Editing a minibinder against 4-carboxy-2-hydroxymuconate-6-semialdehyde dehydrogenase

The target is 4-carboxy-2-hydroxymuconate-6-semialdehyde dehydrogenase from Pseudomonadota.

Target sequence: MNGLNVAVIGAGKMGREHIKAFQAIDGVKVTGLFSRTKTTAEQMAKEFNIPCVTDSVADLYEKSAAHLVVVAVPELQANSIAKACFQHNWNVLLEKPAGYDLRDANDIAEAALQARGQVFVALNRRFYSSALTILSDLNANNDAKRYIHIQDQQSFAEARGCHHPEEVVQKFMYANSIHVIDLIRYFARGEVTHVQQISPWQQEKSQMVISYIEFDSGDKALYECIWQGPGPWACAVSTAYRRWSMQPLEKACFQNANERIAHEVEMDIKDQQFKAGFYRQAQEVCKAVLGEKSQVITIKESLKTMGLINKIYGV

Starting binder sequence: LDFEDFSESWYYDDDFDFEEAFEDFLAWLEDQIEEDPDITDEDIIEAFEKFLTFARIMLKRKR

Computed backbone of the complex, before any changes:
């Protein structure tokens, strides 16, 4: 990947993790950093030997000579920053969620139609070695029907205790549930044809949200989320020949038909050396920038996950 | 002081580390003080209280 330049917007924890992942790829350089908190950006640039820090998107484009910009900003800033990035001749990787709710996501995605480069969304859990192993097995046995079970857990109290803006708190399923809801679309064949709310969202009154999802392939999913209580954050994919489980999501276990014992699959070292999924995601983004076939999700495809969240929650 | 500007990227991080988050918090706070001369000692105390509340939540929940 010789001569690929990457710029980063956002000097927070996620910006740092993206810098670490991209800099570890041969032939990739992180050449510019922008954050509205300039002192923090200057400290991070010094730490990672990033040659320029700027105070605008336009200045970042001109001085970084970047082929790709990574946008890692808070949810309520994402729309304006993304639209500014779309004006320039570079590819864009947006941190999830690409919009704090479905309306915001549609607005960003519509603006992306006029973007000068490609627009991707960072859903790093698609690139967990666990998820990749499961998907590879499922695709090698592609005739088997797939049953996906998502167990999610969320807390209004925790979101408020972390001082998120109330707009984000009221749409918190878009900010955090996206990771596990996206796995439904990641593992299922085909497109969603039906979503049935079994235990519907009732905002702050909700304790458990349950929805059943059907795909035109015949694959099916059950989504459940415990609000305001303890619960797992897990995914399982069942077929006639094998059941896969991800709990924690970074680890894959499987149980063959006619067995009662689960077998653990070893995690890839890159998911231990970097924030899980970030190194492989960065590789796949770089491939897409170079015009090679890539598994990185486009904003258009990511919008379907935002639509699924909307059908499950009705907000 | 808008504490959410600091906490947001950490809240969604399933690898929360107290020492790393505390160093990031101090860097963020220093930047805020440098950019806004009207920040008071009470604003700073409040920011530390918010950080400690946030850290307790993140240490308890780790995913």
């Amino acid at each position: 990947m010789n001569g690929l330049n990457v710029a980063v917007i956002g000097a927070g924890k996620m910006g740092r993790e993206h810098i670490k992942a991209f800099q570890a790829i041969d032939g990739v350089k992180v050449t510019g950093l922008f954050s509205r908190t300039k002192t923090t950006a200057e400290q991070m640039a010094k730490e990672f030997n990033i040659p320029c820090v700027t105070d605008s998107v336009a200045d970042l484009y001109e001085k970084s000579a970047a082929h790709l910009v990574v946008v890692a900003v808070p949810e309520l800033q994402a729309n304006s920053i993304a639209k500014a990035c779309f004006q320039h001749n570079w590819n864009v990787l947006l941190e999830k969620p690409a919009g704090y709710d479905l309306r915001d996501a549609n607005d960003i995605a519509e603006a992306a139609l006029q973007a000068r480069g490609q627009v991707f969304v960072a859903l790093n859990r698609r690139f967990y070695s666990s998820a990749l192993t499961i998907l590879s097995d499922l695709n090698a046995n592609n005739d088997a029907k797939r049953y996906i079970h998502i167990q999610d857990q969320q807390s209004f109290a925790e979101a408020r205790g972390c001082h998120h803006p109330e707009e984000v708190v009221q749409k918190f399923m878009y900010a955090n549930s996206i990771h596990v809801i996206d796995l439904i679309r990641y593992f299922a064949r085909g497109e969603v044809t039906h979503v049935q709310q079994i235990s519907p969202w009732q905002q702050e009154k909700s304790q458990m949200v349950i929805s059943y999802i059907e795909f035109d392939s015949g694959d099916k999913a059950l989504y459940e989320c415990i609000w305001q209580g303890p619960g797992p954050w897990a995914c399982a994919v069942s077929t006639a020949y094998r059941r896969w489980s991800m709990q924690p999501l970074e680890k894959a276990c499987f149980q063959n038909a006619n067995e009662r014992i689960a077998h653990e699959v070893e995690m890839d070292i890159k998911d231990q050396q970097f924030k899980a999924g970030f190194y492989r995601q960065a590789q796949e983004v770089c491939k897409a920038v170079l015009g090679e076939k890539s598994q990185v999700i486009t904003i258009k495809e990511s919008l379907k996950t935002m639509g699924l969240i909307n059908k499950i929650y009705g907000v | 002081l808008d504490f959410e500007d600091f906490s947001e990227s950490w809240y969604y991080d399933d690898d929360f580390d107290f020492e790393e988050a505390f160093e990031d918090f101090l860097a963020w706070l220093e930047d805020q003080i440098e950019e806004d001369p009207d920040i008071t000692d009470e604003d700073i105390i409040e920011a530390f209280e918010k950080f400690l509340t946030f850290a307790r939540i993140m240490l308890k929940r780790k995913r």

All structures and binding effects described here are computed, not measured.

The first candidate puts glutamine in place of the binder's Lys50, which rests against the target's His163 from helix 3. What follows is a predicted impairment of binding, so the starting design remains the incumbent, the best so far and the base for the next edit. The candidate cannot be placed reliably on the target, leaving no contacts to explain the loss.

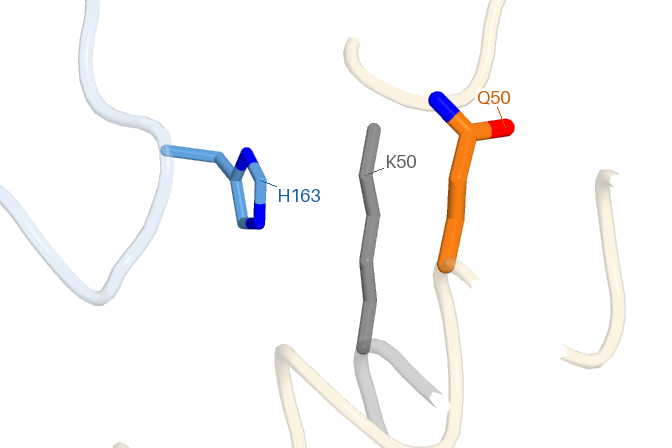
Glutamine in place of Lys50 near target His163, with the old side chain gray, the new one orange and the target blue. Throughout, dashed lines are the polar contacts of just the one model drawn; the text counts only contacts that most of the models share.

Next comes tryptophan in place of Glu8, a helix 1 residue lying against the target's Pro74 and Glu75. The change greatly helps predicted binding, and this candidate becomes the incumbent. Trp8 spreads across target Met14, Ala72, Val73, Pro74 and Glu95 and hydrogen bonds to Glu75. Its ring probably fills a largely nonpolar hollow, while the edit also removes repulsion between neighboring glutamates.

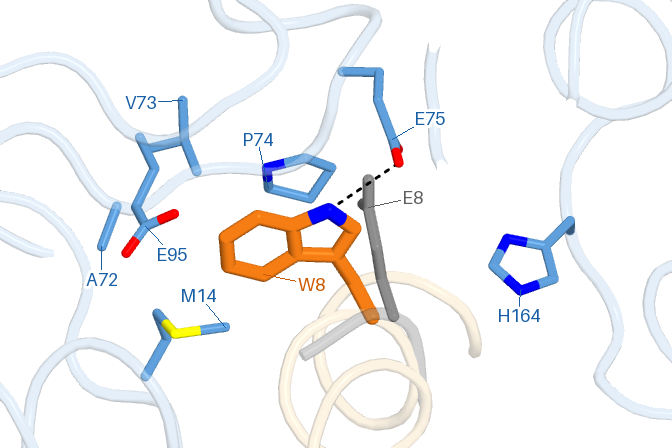
Tryptophan in place of Glu8, with target Met14, Ala72, Val73, Pro74, Glu75 and Glu95.

The third candidate has asparagine in place of Trp8, tyrosine in place of Asp14 and leucine in place of Lys50. On the target, the old residues meet the hollow, Arg125 and His163, respectively. If we introduce these edits, we see far looser modelled binding. Asn8 keeps only target Pro74 and Glu75, Tyr14 reaches Asn176 and Trp233, and Leu50 still touches His163. Emptying the hollow is a plausible cause, though no edit is isolated.

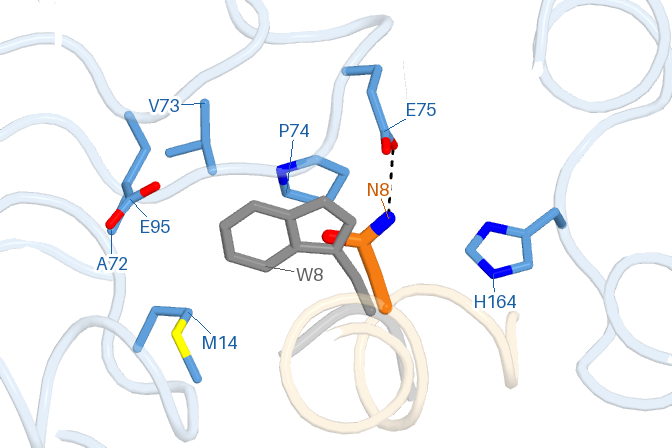
Asparagine in place of Trp8, with target Met14, Pro74, Glu75 and Glu95.

Consider tyrosine in place of Ser7, which grazes target Cys162 from helix 1. Per the model, this probably impairs recognition, so serine stays. Tyr7 lies against target His163 while the binder's Phe3 loses its hold there, suggesting that the rings compete for one surface.

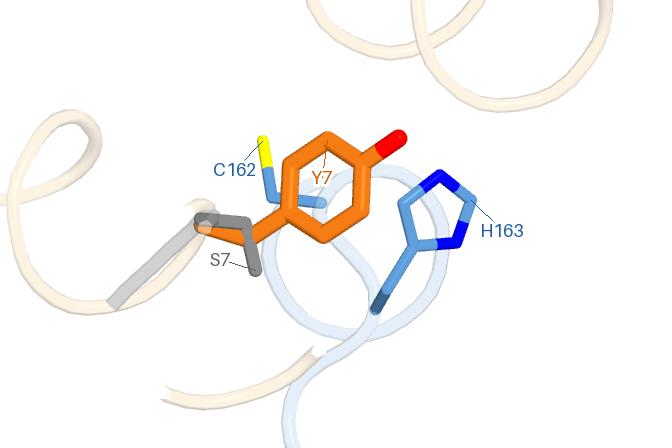
Tyrosine in place of Ser7, with target Cys162 and His163.

The binder is next changed by serine in place of Lys50, which in this incumbent both touches target His163 and hydrogen bonds to it through its own backbone. What follows is weaker predicted binding. Ser50 keeps the touch without the bond, and may be too short to steady this patch.

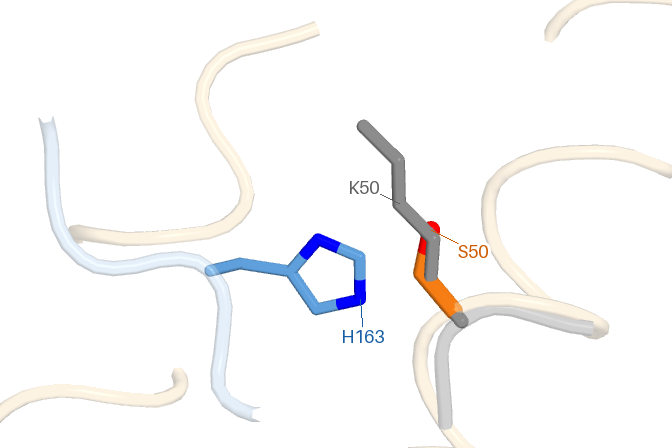
Serine in place of Lys50, with target His163.

Glutamate in place of Lys50 reverses the charge beside the same target histidine. The change badly hurts computed binding. Glu50 still meets target His163, but the backbone bond goes and binder Trp8 loses target Glu95. Since glutamate is fairly long, lysine's positive charge may matter as well as its reach.

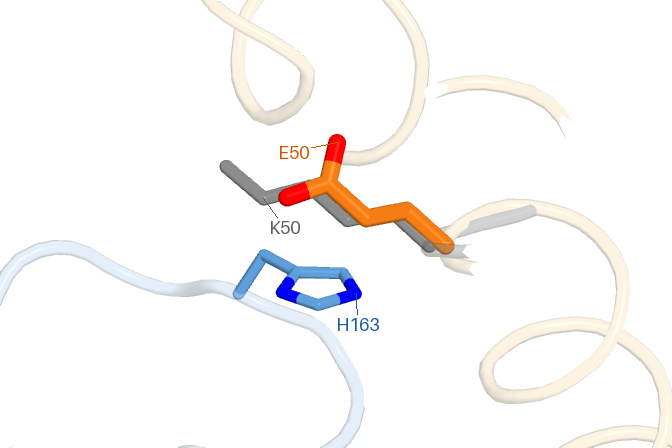
Glutamate in place of Lys50, with target His163.

Threonine in place of Lys50 offers target His163 a short, branched neighbor. If we introduce it, we see much looser predicted binding, and lysine stays. Again contact survives without the backbone bond. Threonine's poor fit to helices may explain why it fares worse than serine.

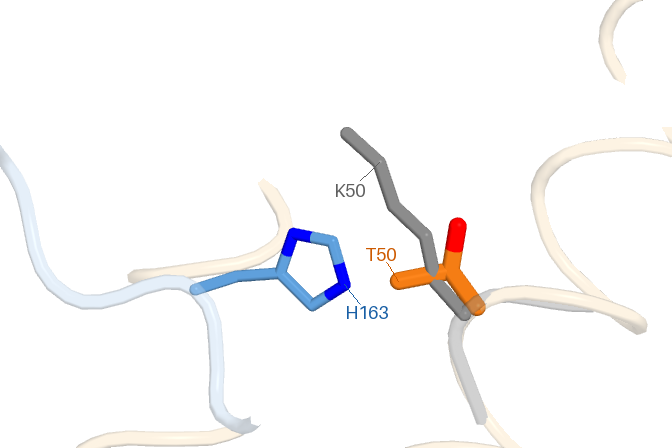
Threonine in place of Lys50, with target His163.

Another candidate combines lysine in place of Asp31, isoleucine in place of Lys50 and histidine in place of Phe54. From helix 2, Asp31 hydrogen bonds to the backbone of target Lys38, Thr39 and Thr40, while Lys50 and Phe54 lean on target His163 and Cys162. Per the model, recognition probably suffers severely, and no dependable binding arrangement emerges. Aspartate suits the exposed amides at the start of a helix and lysine does not, but any of these edits could contribute.

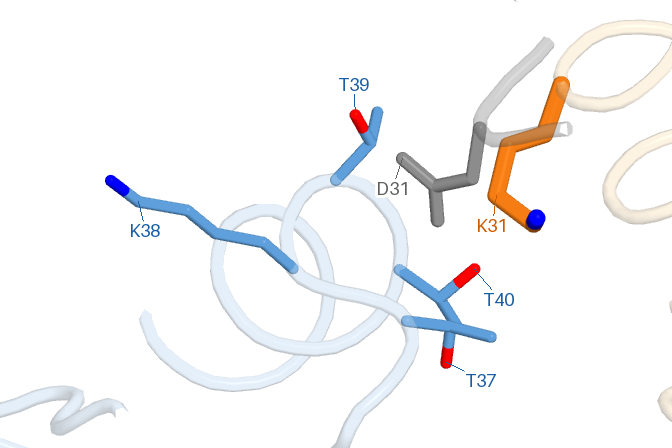
Lysine in place of Asp31, with target Thr37, Lys38, Thr39 and Thr40.

Now take leucine in place of both Phe3 and Tyr11, with methionine in place of Phe54. The phenylalanines touch target His163 and Cys162, and Tyr11, in helix 1, hydrogen bonds to target Glu158 while nestling among Cys162, His164 and Phe172. A large predicted impairment follows, and the edits are dropped. The complex is too uncertain to inspect, but this surface may need the broad faces of aromatic rings.

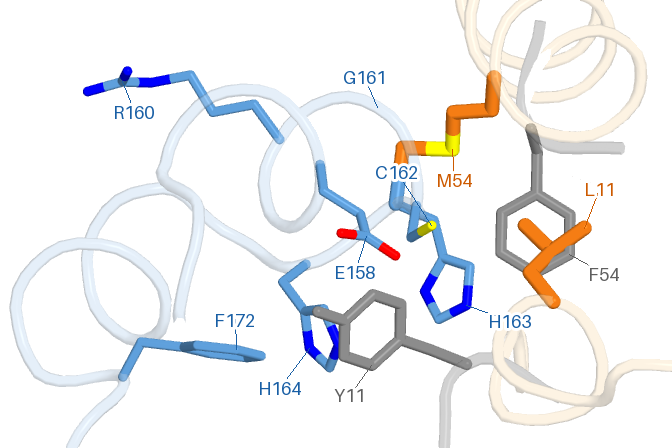
Leucine in place of Tyr11 and methionine in place of Phe54, with target Glu158, Cys162, His164 and Phe172.

Threonine in place of Asp13 alters the loop after helix 1, where the aspartate touches target Lys13. The change helps predicted binding and is carried forward alongside Trp8. Thr13 only brushes target Lys13 and Lys275. Elsewhere, binder Thr53 gains a hydrogen bond to target His163, and binder Asp14 loses its salt bridge to Arg125. The local contacts do not explain the gain, which may reflect a shift in how the binder sits.

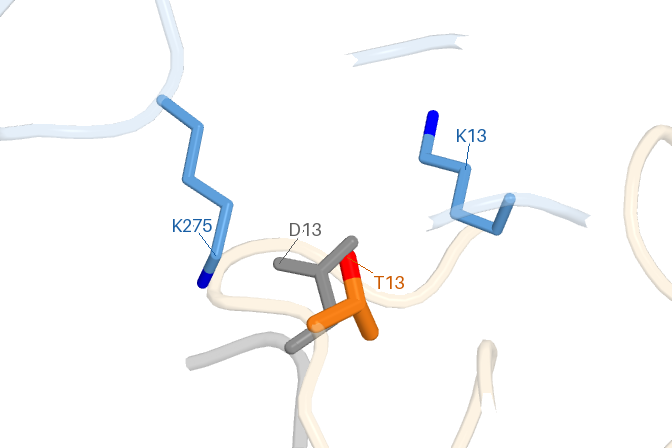
Threonine in place of Asp13, with target Lys13 and Lys275.

Glutamate in place of Thr53 changes the helix 3 residue now bonded to target His163. If we introduce it, modelled binding holds about steady, and the incumbent stands. Glu53 keeps that bond and reaches target Gly161, while binder Lys50 loses its backbone bond to His163, perhaps an even trade.

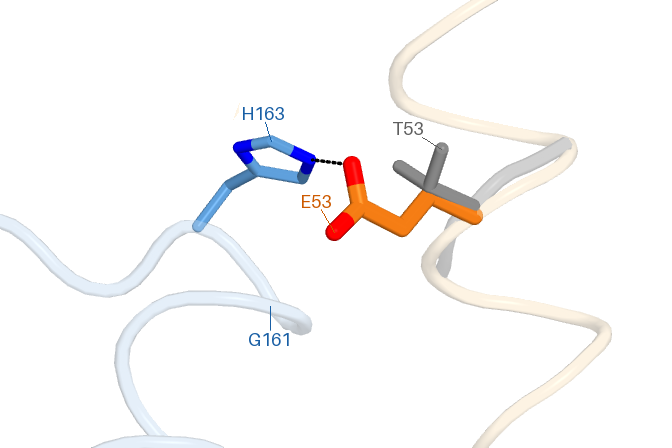
Glutamate in place of Thr53, with target Gly161 and His163.

Farther along helix 3 comes leucine in place of Ile57, which sits against target Glu158, Gly161 and Cys162. Per the model, this probably impairs recognition. Leu57 no longer meets target Glu158, and binder Asp24 loses its salt bridge to Arg16. As the two side chains are isomers, shape seems to count here.

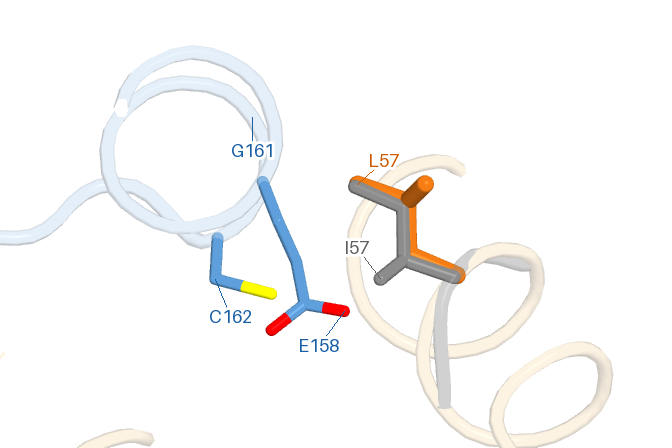
Leucine in place of Ile57, with target Glu158, Gly161 and Cys162.

The binder next takes leucine in place of Phe3, threonine in place of Glu4 and aspartate in place of Ala27. On the target, the first touches His163, the second Pro74 and Pro165, and the third Thr39. No net effect on binding is predicted, and none is kept. Leu3 and Thr4 preserve their contacts, Thr4 adds a hydrogen bond to the target's His163 backbone, and Asp27 makes only glancing contact. Gains may offset losses, such as binder Trp8 leaving target Glu95.

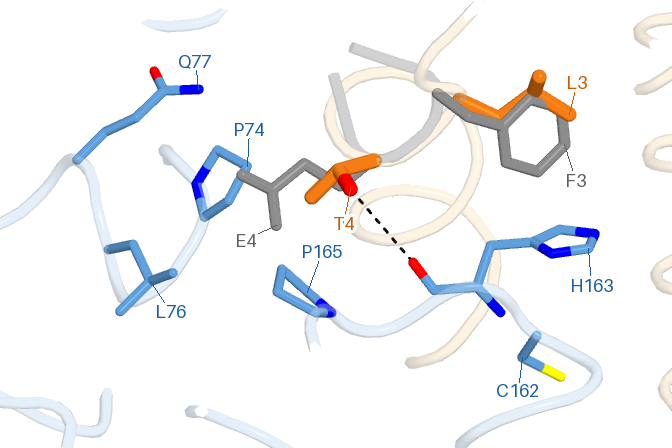
Threonine in place of Glu4 and leucine in place of Phe3, with target Pro74, His163 and Pro165.

Tyrosine in place of Glu20 replaces a helix 2 acid paired with target Lys13 and Arg16. The change hurts predicted binding. Tyr20 finds no lasting partner, and salt bridges elsewhere rearrange or disappear. A neutral ring presumably cannot stand in for a carboxylate beside this positive patch.

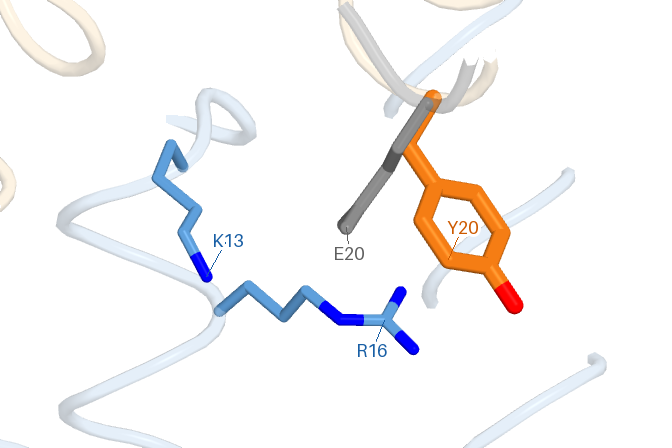
Tyrosine in place of Glu20, with target Lys13 and Arg16.

The following candidate has glutamate in place of Asp15, serine in place of Ala27 and phenylalanine in place of Ile57. Loop residue Asp15 has no regular partner, Ala27 meets target Thr39, and Ile57 covers target Glu158, Gly161 and Cys162. If we introduce all three, expected binding is about level, so the incumbent remains. Glu15 stays unengaged, Ser27 hydrogen bonds to target Gln43, and Phe57 adds target Ala157 to isoleucine's footprint. Keeping that footprint, as leucine did not, may be why the ring seems tolerated.

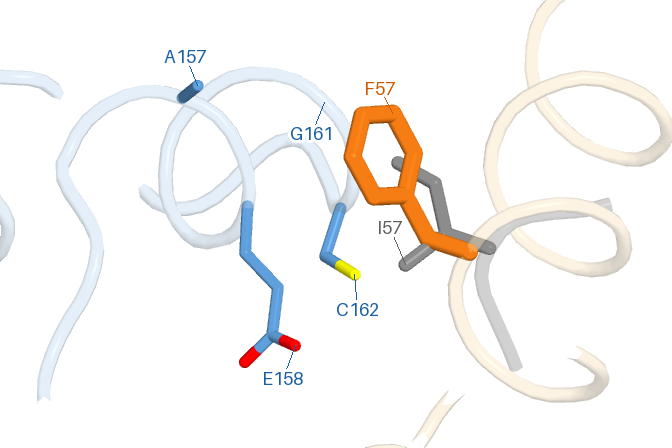
Phenylalanine in place of Ile57, with target Ala157, Glu158, Gly161 and Cys162.

Consider glutamate in place of Asp5, tyrosine in place of Ser7 and glutamate in place of Thr53. Asp5, in helix 1, pairs with target Arg36 and hydrogen bonds to Gln77, while Ser7 skims target Cys162 and Thr53 bonds to His163. Per the model, the set probably enhances recognition, and it becomes the incumbent. Glu5 bonds to the target's Ala11 backbone and touches Pro74, Tyr7 takes over His163 from binder Phe3, and Glu53 makes little contact. Binder Trp28 also settles against target Thr37 and Thr40. Singly, Tyr7 was unfavorable in an earlier incumbent and Glu53 was neutral, but Glu5 is untested alone, so the gain may depend on the combination.

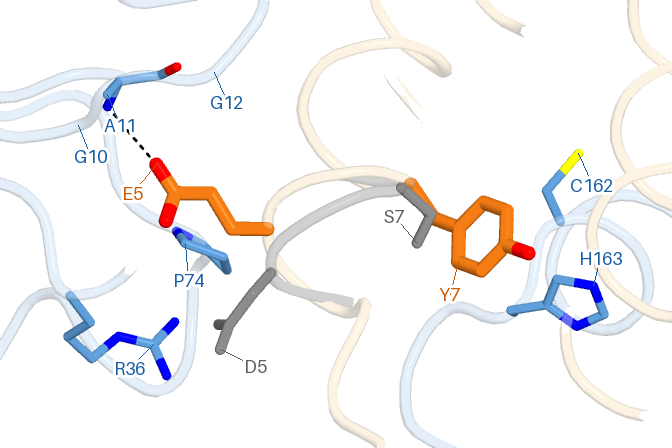
Glutamate in place of Asp5 and tyrosine in place of Ser7, with target Ala11, Arg36, Pro74 and His163.

The binder is then changed by phenylalanine in place of Asp14. This loop acid, although near target Glu250, now forms a salt bridge with target Lys275 and a hydrogen bond to the Ala276 backbone. What follows is a large predicted impairment. Phe14 scarcely reaches Lys275, and binder Tyr11 and Tyr12 lose their bonds to target Glu158 and Lys275. The aspartate probably anchors the loop and helps position the preceding helix.

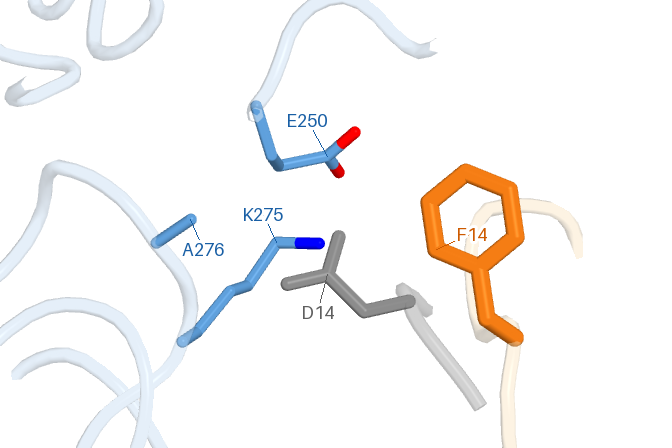
Phenylalanine in place of Asp14, with target Glu250, Lys275 and Ala276.

The best design overall carries Glu5, Tyr7, Trp8, Thr13 and Glu53. Its interface is modelled with confidence, and its predicted binding is far better than that of the starting design.

Final binder sequence: LDFEEFYWSWYYTDDFDFEEAFEDFLAWLEDQIEEDPDITDEDIIEAFEKFLEFARIMLKRKR

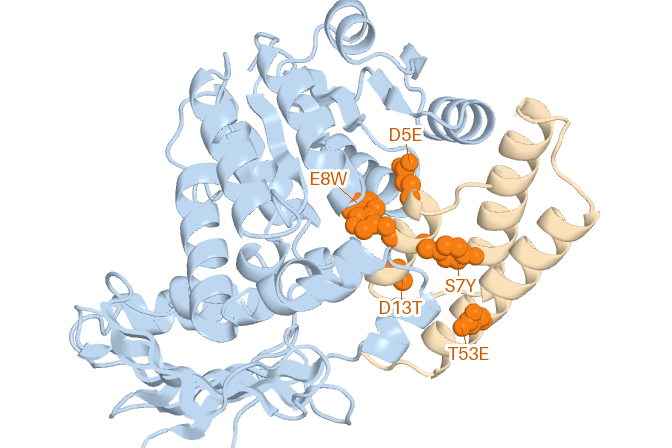
The final complex, with the target pale blue, the binder pale orange and side chains that differ from the start as orange spheres.

Against this target, the predictions favor an aromatic face on helix 1. Tryptophan at position 8, over target Met14 and Ala72 to Pro74, gives the largest gain. Tyr11 and Phe54 beside target Cys162, and Asp31 at the start of the target's Lys38 helix, also look well suited, though they were edited only in combinations. Glu5, Tyr7 and Glu53 are favored as a set, and threonine is preferred to aspartate at position 13.

The predictions also favor aspartate at position 14 for target Lys275, glutamate at 20 for target Lys13, lysine at 50 beside target His163, and a hydrophobic side chain at 57 that reaches target Glu158 as well as Gly161 and Cys162. They argue against glutamate at position 8, aromatic rings at 14 or 20, leucine at 57, and every replacement tried for Lys50.